# Editing a minibinder against gamma-glutamylcyclotransferase

The target is gamma-glutamylcyclotransferase from Omphalotaceae.

Target sequence: MSTSVTSPTLYFGYGSNIWRNQMERRCPESKFIGVGLLKDWRWFLNERGVANIANSEGNEVYGFIYELNARDEATLDRFEGAPDIYQKVYDVPVKVTVRSGKGPIDEGEIVNTMVYVDHEKVKDGKIREEYIARLHFAMEDGIKEGIPKEYFDKYFSPFVPSQV

Starting binder sequence: GVSNREVNELKAELRRAAAEEKNPETHEQLLDFVELLDTLQYLLNDGADRMSRARKEQVESWLEEAVRRARAYLRAVAAAQ

The predicted pose of the binder on its target:
């Protein structure tokens, strides 16, 4: 497989960037590819009260796969505080469970993604107040695009208060 | 540079504006400024001792620009009222 100098990055987003409206505002040239599944990792809220993931045999993380050009990736790095807060992990294998639209990537395919991971703040924490609404928007978009509701019930609900 | 107090006051102003904003796109843009300011402020408060001088200056420059843009956006929102 050959790559060009300008080849886009496949980004796997597992937190509030599942909320597509937020992602479109921050990364306006990004392309939504579909739903991804990352096995043997666990989703949690960390000491900063924001989403993180870590290796965890037997667990799983659903999220969205986006294609980013260099400009949008640079912008996203600023929002993520990379490399100082989140570090970029490359070649993370994610299975495409739902394909949105058309393109060369097929449903069922395993693709190598870039993922933001905080290697330092890895303990469970309490959600930040302003993050609650964003995660609810993200869960709505996730379910709409094909992330099983049972995934959010299992992994998000222990951390994310209900909106009543 | 911009002080923590100035950033905290600006974040509070942005949140108040967002709470009263009826246009969903404007509401969300106001909260995006809050998130960006919060991230850059956290880097300078939590990570400054681990940064090179050049990196710290770069992050400070990004914070100053974010403050200028957030204030300009608040003025544009107010003028549209």
């Amino acid at each position: 497989m050959s790559t060009s100098v300008t080849s886009p990055t496949l980004y796997f987003g597992y937190g509030s960037n599942i909320w597509r409206n937020q992602m479109e505002r921050r990364c306006p040239e990004s392309k939504f590819i579909g739903v991804g599944l990352l096995k043997d990792w666990r989703w949690f809220l960390n000491e900063r009260g924001v989403a993180n993931i870590a290796n965890s045999e037997g667990n799983e993380v659903y999220g969205f796969i986006y294609e980013l050009n260099a400009r949008d990736e640079a912008t996203l790095d600023r929002f993520e505080g990379a490399p100082d807060i989140y570090q970029k992990v490359y070649d993370v294998p994610v299975k495409v469970t739902v394909r949105s639209g058309k393109g060369p990537i097929d449903e069922g395919e395993i693709v190598n993604t870039m993922v933001y991971v905080d290697h330092e703040k890895v303990k469970d924490g309490k959600i930040r107040e302003e993050y609650i609404a964003r995660l609810h928007f993200a869960m709505e978009d996730g379910i709409k695009e094909g992330i099983p509701k049972e995934y959010f019930d299992k992994y998000f609900s222990p951390f994310v208060p209900s909106q009543v | 540079g911009v002080s923590n107090r100035e950033v905290n006051e600006l974040k509070a102003e942005l949140r108040r504006a967002a709470a009263e904003e009826k246009n969903p796109e404007t509401h969300e843009q106001l909260l995006d400024f809050v998130e960006l300011l919060d991230t850059l402020q956290y880097l300078l408060n939590d990570g400054a001792d681990r940064m090179s001088r050049a990196r710290k200056e770069q992050v400070e420059s990004w914070l100053e620009e974010a403050v200028r843009r957030a204030r300009a956006y608040l003025r544009a929102v107010a003028a549209a009222q």

Every structure and binding change here is a computed prediction, not a measurement.

## Helices 2 and 3 against the target's arginines

The binder's Glu28 rests on target Trp19 and Arg25, and its Tyr42, also in helix 2, on target Arg48 and Ile85. If only gains in predicted binding count, do Glu28→Thr and Tyr42→Gln together qualify?

They don't; predicted binding falls, and the starting design remains the incumbent, the best so far. The variant cannot be placed reliably on the target, so its contacts offer no explanation, and neither edit can be blamed alone.

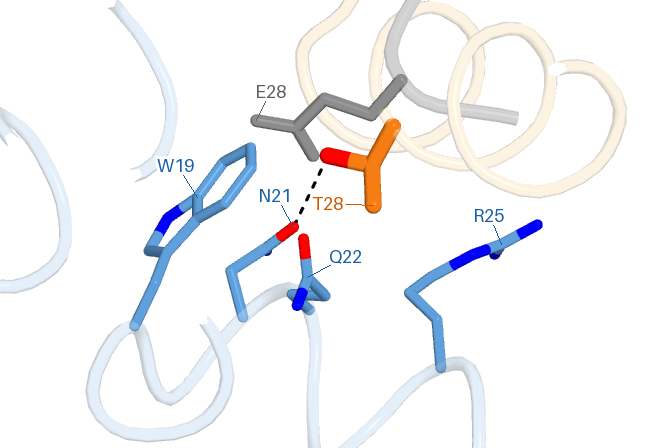
Glu28→Thr near target Trp19, Asn21 and Arg25, with the old side chain gray, the new one orange and target residues blue. Each close-up shows one of several predicted models, with close polar atoms joined by dashes; the text follows the consensus of the predictions, so the two can differ.

Trp62, in binder helix 3, leans on target Arg78. How does binding shift, if at all, with Trp62→Asp?

It shifts upward in the prediction, and the edit is kept. Asp62 still touches Arg78. No salt bridge appears, but a small acid may suit this positive neighbor better than a bulky ring does.

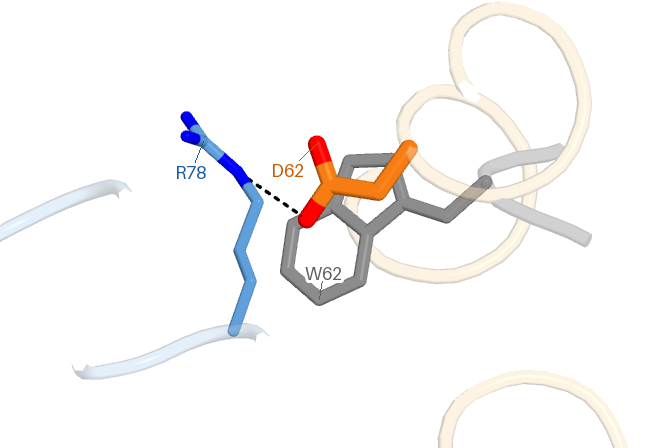
Trp62→Asp beside target Arg78.

With binder Asp62 now against target Arg78, does Asp62→Met help, hurt or do nothing?

It hurts predicted binding badly, so Asp62 stays. No dependable bound arrangement emerges, though the result fits a preference for negative charge over hydrophobic bulk here.

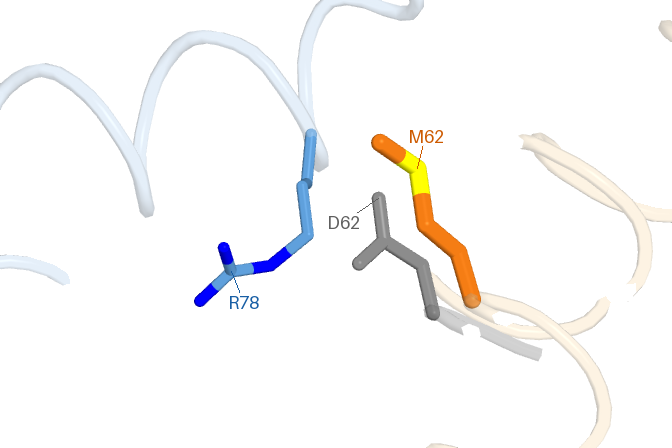
Asp62→Met beside target Arg78.

## Helix 1 and the far end of helix 2

Imagine the incumbent with only Asn8→Asp, at a helix 1 position lacking lasting target contact. How would affinity compare?

Predicted affinity is comparable, and the edit is dropped. Asp8 makes no lasting contact either, which probably explains why the charge matters little.

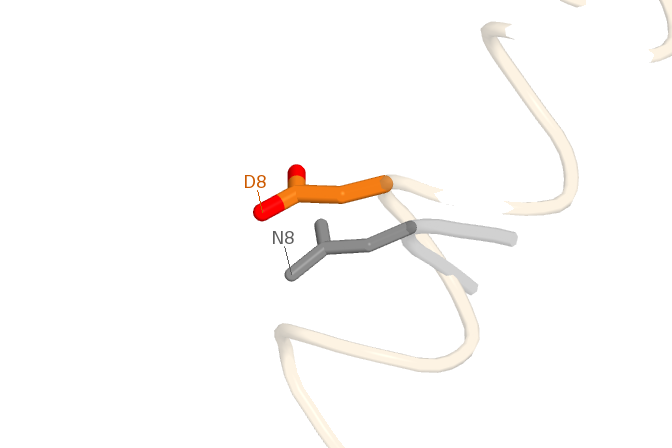
Asn8→Asp, with no target residue close enough to draw.

Leu43, in binder helix 2, lies against target Asp84 and Ile85. Does Leu43→Gln qualify as an improvement?

It does; predicted binding rises, and Gln43 joins the incumbent. It keeps both contacts, reaches target Gly81, and hydrogen-bonds to Asp84 and the Gly81 backbone. Binder Asp32 also settles against target Arg25. The amide likely satisfies polar groups on this target loop, which leucine cannot do.

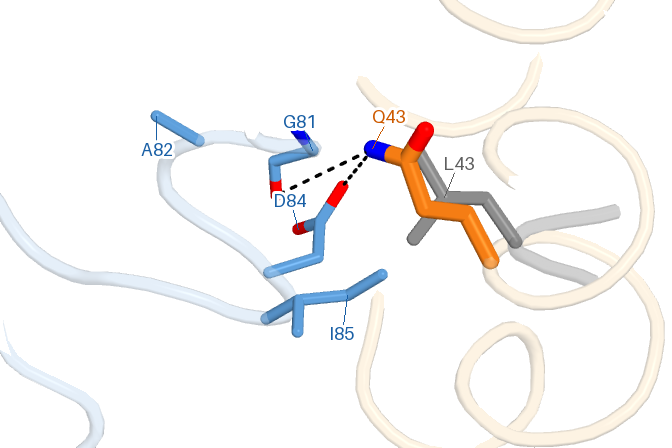
Leu43→Gln among target Gly81, Ala82, Asp84 and Ile85.

Asp49, late in binder helix 2, has no consistent target partner. Does Asp49→Gly move binding either way?

Predicted binding hardly moves, so Asp49 stays. Glycine finds no partner either. Binder Glu28 and Asp32 gain salt bridges to target Arg134, without evident benefit.

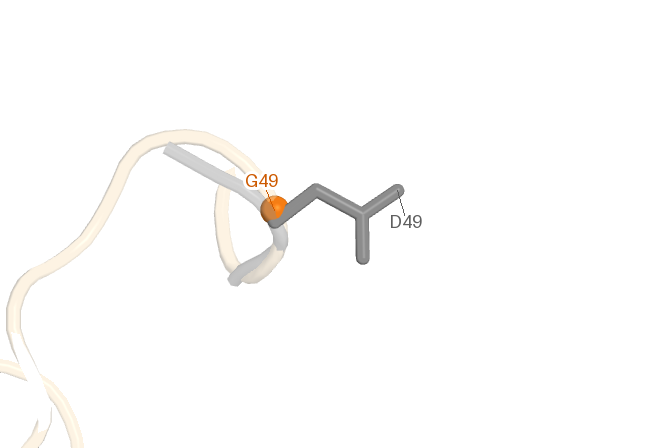
Asp49→Gly, with no target residue within drawing range.

## Along the contact face of helix 2

Binder Glu28 touches target Trp19 and Arg25, while Met51, in a binder loop, touches target Asp84. Is Glu28→Leu with Met51→Ala helpful, harmful or neutral?

Very harmful to predicted binding, and neither edit is kept. Leu28 contacts target Trp19, Arg134 and Phe137, with a backbone hydrogen bond to Arg134, while Ala51 loses touch with the target. Binder Asp32 trades its packing against target Arg25 for a salt bridge to Arg134, and binder Asp38 loses its bridge to target Arg128. The losses may outweigh the new hydrophobic contacts, but the two edits cannot be separated.

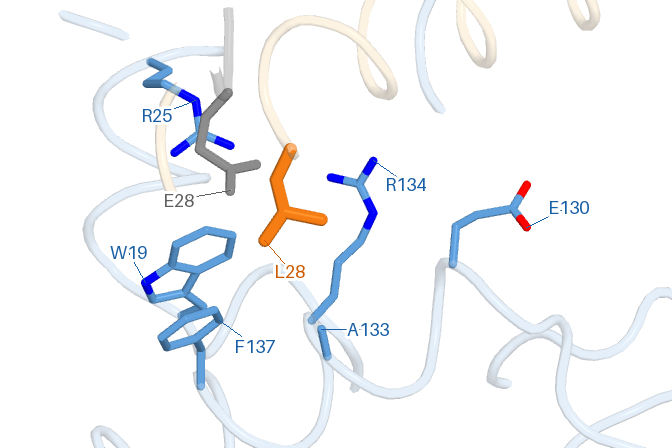
Glu28→Leu near target Trp19, Arg25, Arg134 and Phe137.

Binder Gln43 touches target Gly81, Asp84 and Ile85, hydrogen-bonding to the first two. How would a variant differing only by Gln43→Asp compare?

Its predicted affinity is far lower, so Gln43 stays. Asp43 touches Asp84 without the hydrogen bonds, bringing two negative charges together. Binder Leu31 and Asp32 gain bonds to target Arg134, while Asp32 stops packing against target Arg25. This incumbent seems to depend on the amide's hold on the loop.

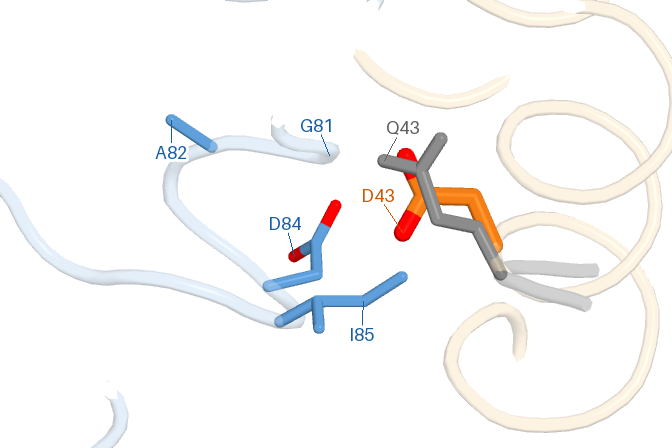
Gln43→Asp beside target Gly81, Ala82, Asp84 and Ile85.

Thr39, midway along binder helix 2, grazes target Arg78, Phe79, Glu80, Gly81 and Ile85. Does Thr39→Leu earn a place?

It doesn't; predicted binding drops sharply. Leu39 presses on all of those but Arg78. Meanwhile, packing is lost between binder Asp32, Leu36 and Gln43 and target Arg25, Arg78 and Asp84, respectively, although Asp32 gains a bridge to target Arg134. The larger side chain may wedge its neighbors away.

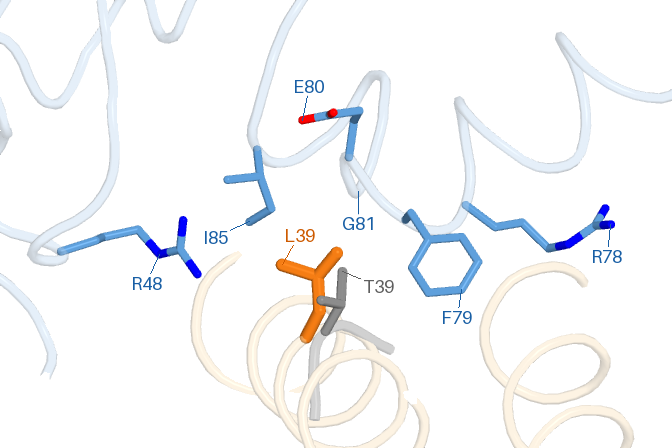
Thr39→Leu facing target Phe79, Glu80, Gly81 and Ile85.

Early in binder helix 2, Glu25 skims target Asn21 and Arg25, and Glu28 rests on target Trp19 and Arg25. What shift, if any, follows Glu25→Gln with Glu28→Trp?

Predicted binding shifts strongly upward, and both edits are carried forward. Gln25 hydrogen-bonds to Asn21, and Trp28 spans target Trp19, Arg25, Ala133, Arg134 and Phe137. Arg134 also gains a hydrogen bond with binder Leu31's backbone and a salt bridge with binder Asp32, which stops packing against Arg25. Binder Asp38 ends up near the like charge of target Glu130. The broad indole plausibly suits this patch of rings and arginines, though either edit could contribute.

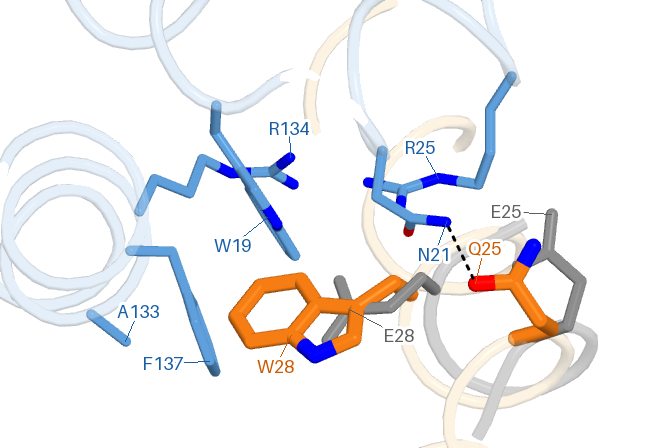
Glu28→Trp and Glu25→Gln with target Trp19, Asn21, Arg25, Ala133, Arg134 and Phe137.

## Helix 3 and the first loop

Leu63, in binder helix 3, has no regular target contact. Does Leu63→Ile help, hurt or neither?

Neither, by prediction, and Leu63 stays. Ile63 is equally uninvolved, so the target probably sees little difference.

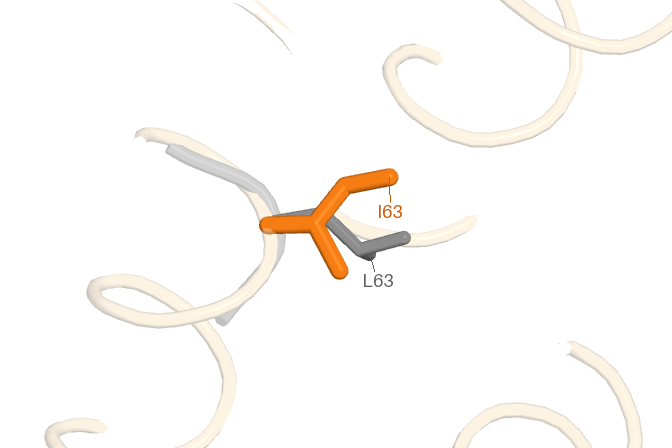
Leu63→Ile, with no target residue near enough to show.

Suppose the only edit is Asn23→Asp, at a binder loop position with no stable target contact. How does affinity compare?

Predicted affinity is roughly unchanged, and the incumbent stands. Asp23 finds no stable partner, the likely reason its charge adds nothing.

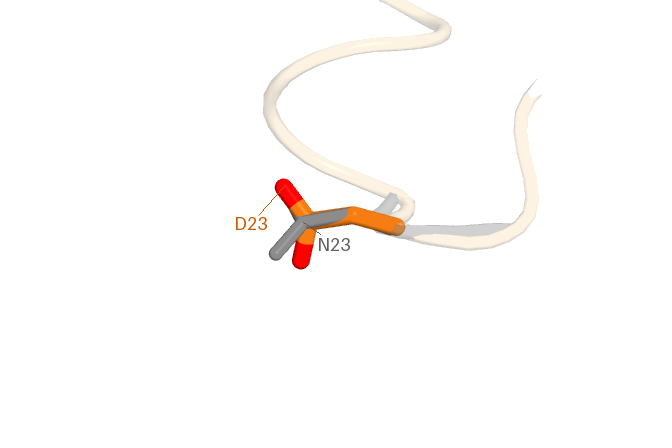
Asn23→Asp, with no target residue in drawing range.

## The target surface around Phe79 and Arg134

Leu36, in binder helix 2, sits against target Arg78 and Phe79, while binder Asp62 now only brushes Arg78. Do Leu36→Ala and Asp62→Asn together make the cut?

They don't; predicted binding goes down. Ala36 scarcely reaches Phe79, and Asn62 still brushes Arg78. Binder Asp32 loses its salt bridge to target Arg26 and its contact with Phe79. Lost hydrophobic packing, lost charge or both could be responsible.

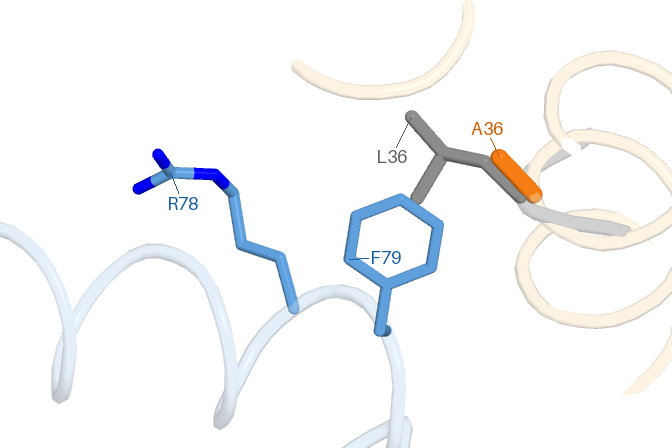
Leu36→Ala beside target Arg78 and Phe79.

Binder Thr39 lightly touches target Arg78 through Gly81, plus Ile85. Which way, if any, does Thr39→Tyr move binding?

Steeply downward in the prediction, so Thr39 stays. Tyr39 lies against target Phe79, Glu80, Ile85 and Tyr86. As with leucine, closer contact brings a poorer result, suggesting little room for bulk.

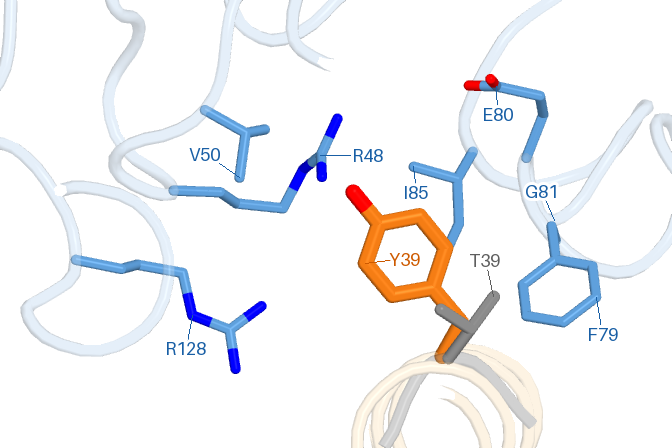
Thr39→Tyr facing target Phe79, Glu80, Gly81 and Ile85.

Asp38, in binder helix 2, forms a salt bridge with target Arg128 and sits near target Glu130. How does Asp38→Tyr rate?

Neutral for predicted binding, and Asp38 is retained. Tyr38 leans on Arg128. Binder Glu35 gives up its bridges to target Arg26 and Arg134 for one to Arg128, and approaches Glu130. Gains and losses may cancel, with the repulsion passing to another acid.

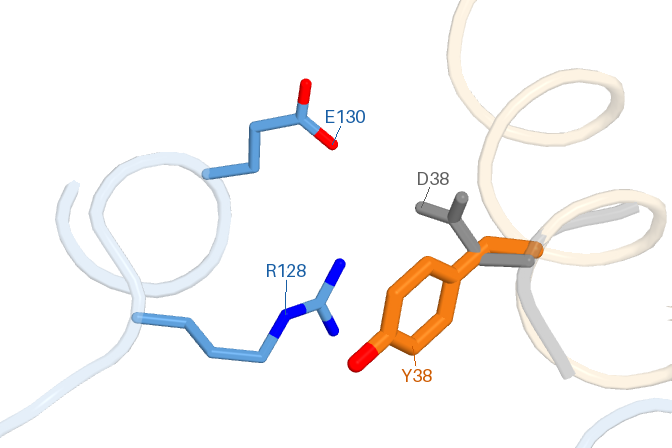
Asp38→Tyr near target Arg128 and Glu130.

Binder Trp28 covers target Trp19, Arg25, Ala133, Arg134 and Phe137. Picture Trp28→Arg alone: how would affinity compare?

Predicted affinity is far lower, and Trp28 stays. There is no trustworthy complex to inspect, but replacing a broad ring with a positive charge beside target arginines plausibly costs packing and adds repulsion.

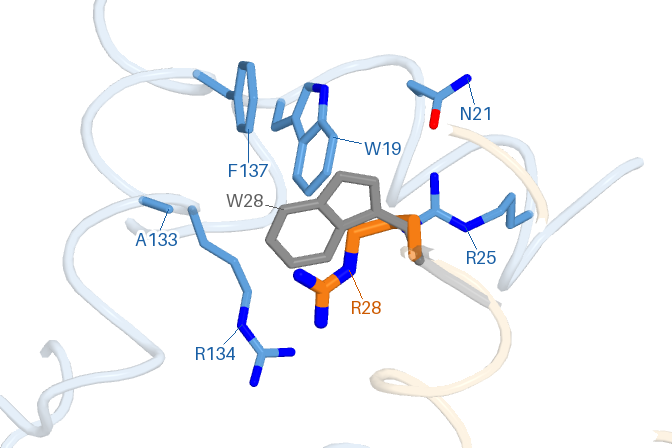
Trp28→Arg among target Trp19, Arg25, Arg134 and Phe137.

Binder Gln43 still touches target Gly81, Asp84 and Ile85, but now hydrogen-bonds only to Asp84. Does Gln43→Asp qualify in this incumbent?

It doesn't; predicted binding is flat, and Gln43 stays. Asp43 again meets the like charge of Asp84, so its own contacts don't explain why the earlier penalty disappears. Perhaps there is less to lose without the Gly81 hydrogen bond, or Gln25 and Trp28 reduce reliance on this loop.

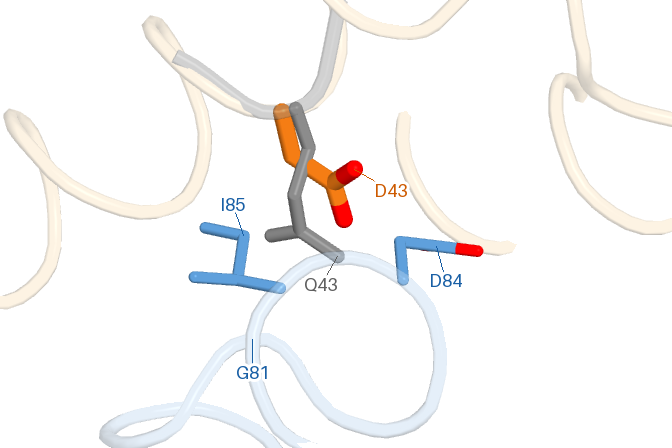
Gln43→Asp beside target Gly81, Asp84 and Ile85.

## The whole interface

The best design carries Glu25→Gln, Glu28→Trp, Leu43→Gln and Trp62→Asp. It is predicted to bind far better than the start, with a confidently modelled interface.

Final sequence: GVSNREVNELKAELRRAAAEEKNPQTHWQLLDFVELLDTLQYQLNDGADRMSRARKEQVESDLEEAVRRARAYLRAVAAAQ

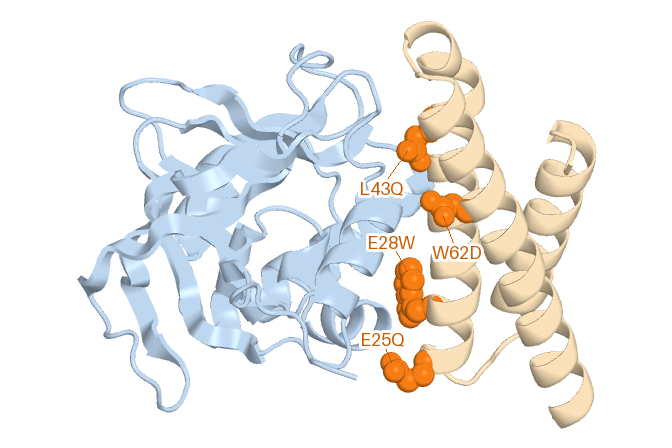
The final complex, with the target pale blue, the binder pale orange and side chains that differ from the start as orange spheres.

The predictions favor an interface carried by binder helix 2. At one end, they favor aromatic Trp28 over target Trp19 and Phe137, together with Gln25's amide at target Asn21. In the middle, acidic Asp32 and Glu35 pair with the target's cluster of Arg25, Arg26 and Arg134, hydrophobic Leu36 meets target Phe79, and Thr39 stays small. Farther along, Gln43 offers an amide to the target's Asp84 loop. From helix 3, a small acid at 62 suits target Arg78.

They disfavor bulk at binder position 39, arginine at 28, large hydrophobic residues at 62, and trimming Leu36 while neutralizing Asp62. Aspartate at 43 is costly in one background and neutral in another. Binder Tyr42 and Met51 are prudent to keep, though neither is edited alone, and the edits at 8, 23, 38, 49 and 63 offer no predicted gain.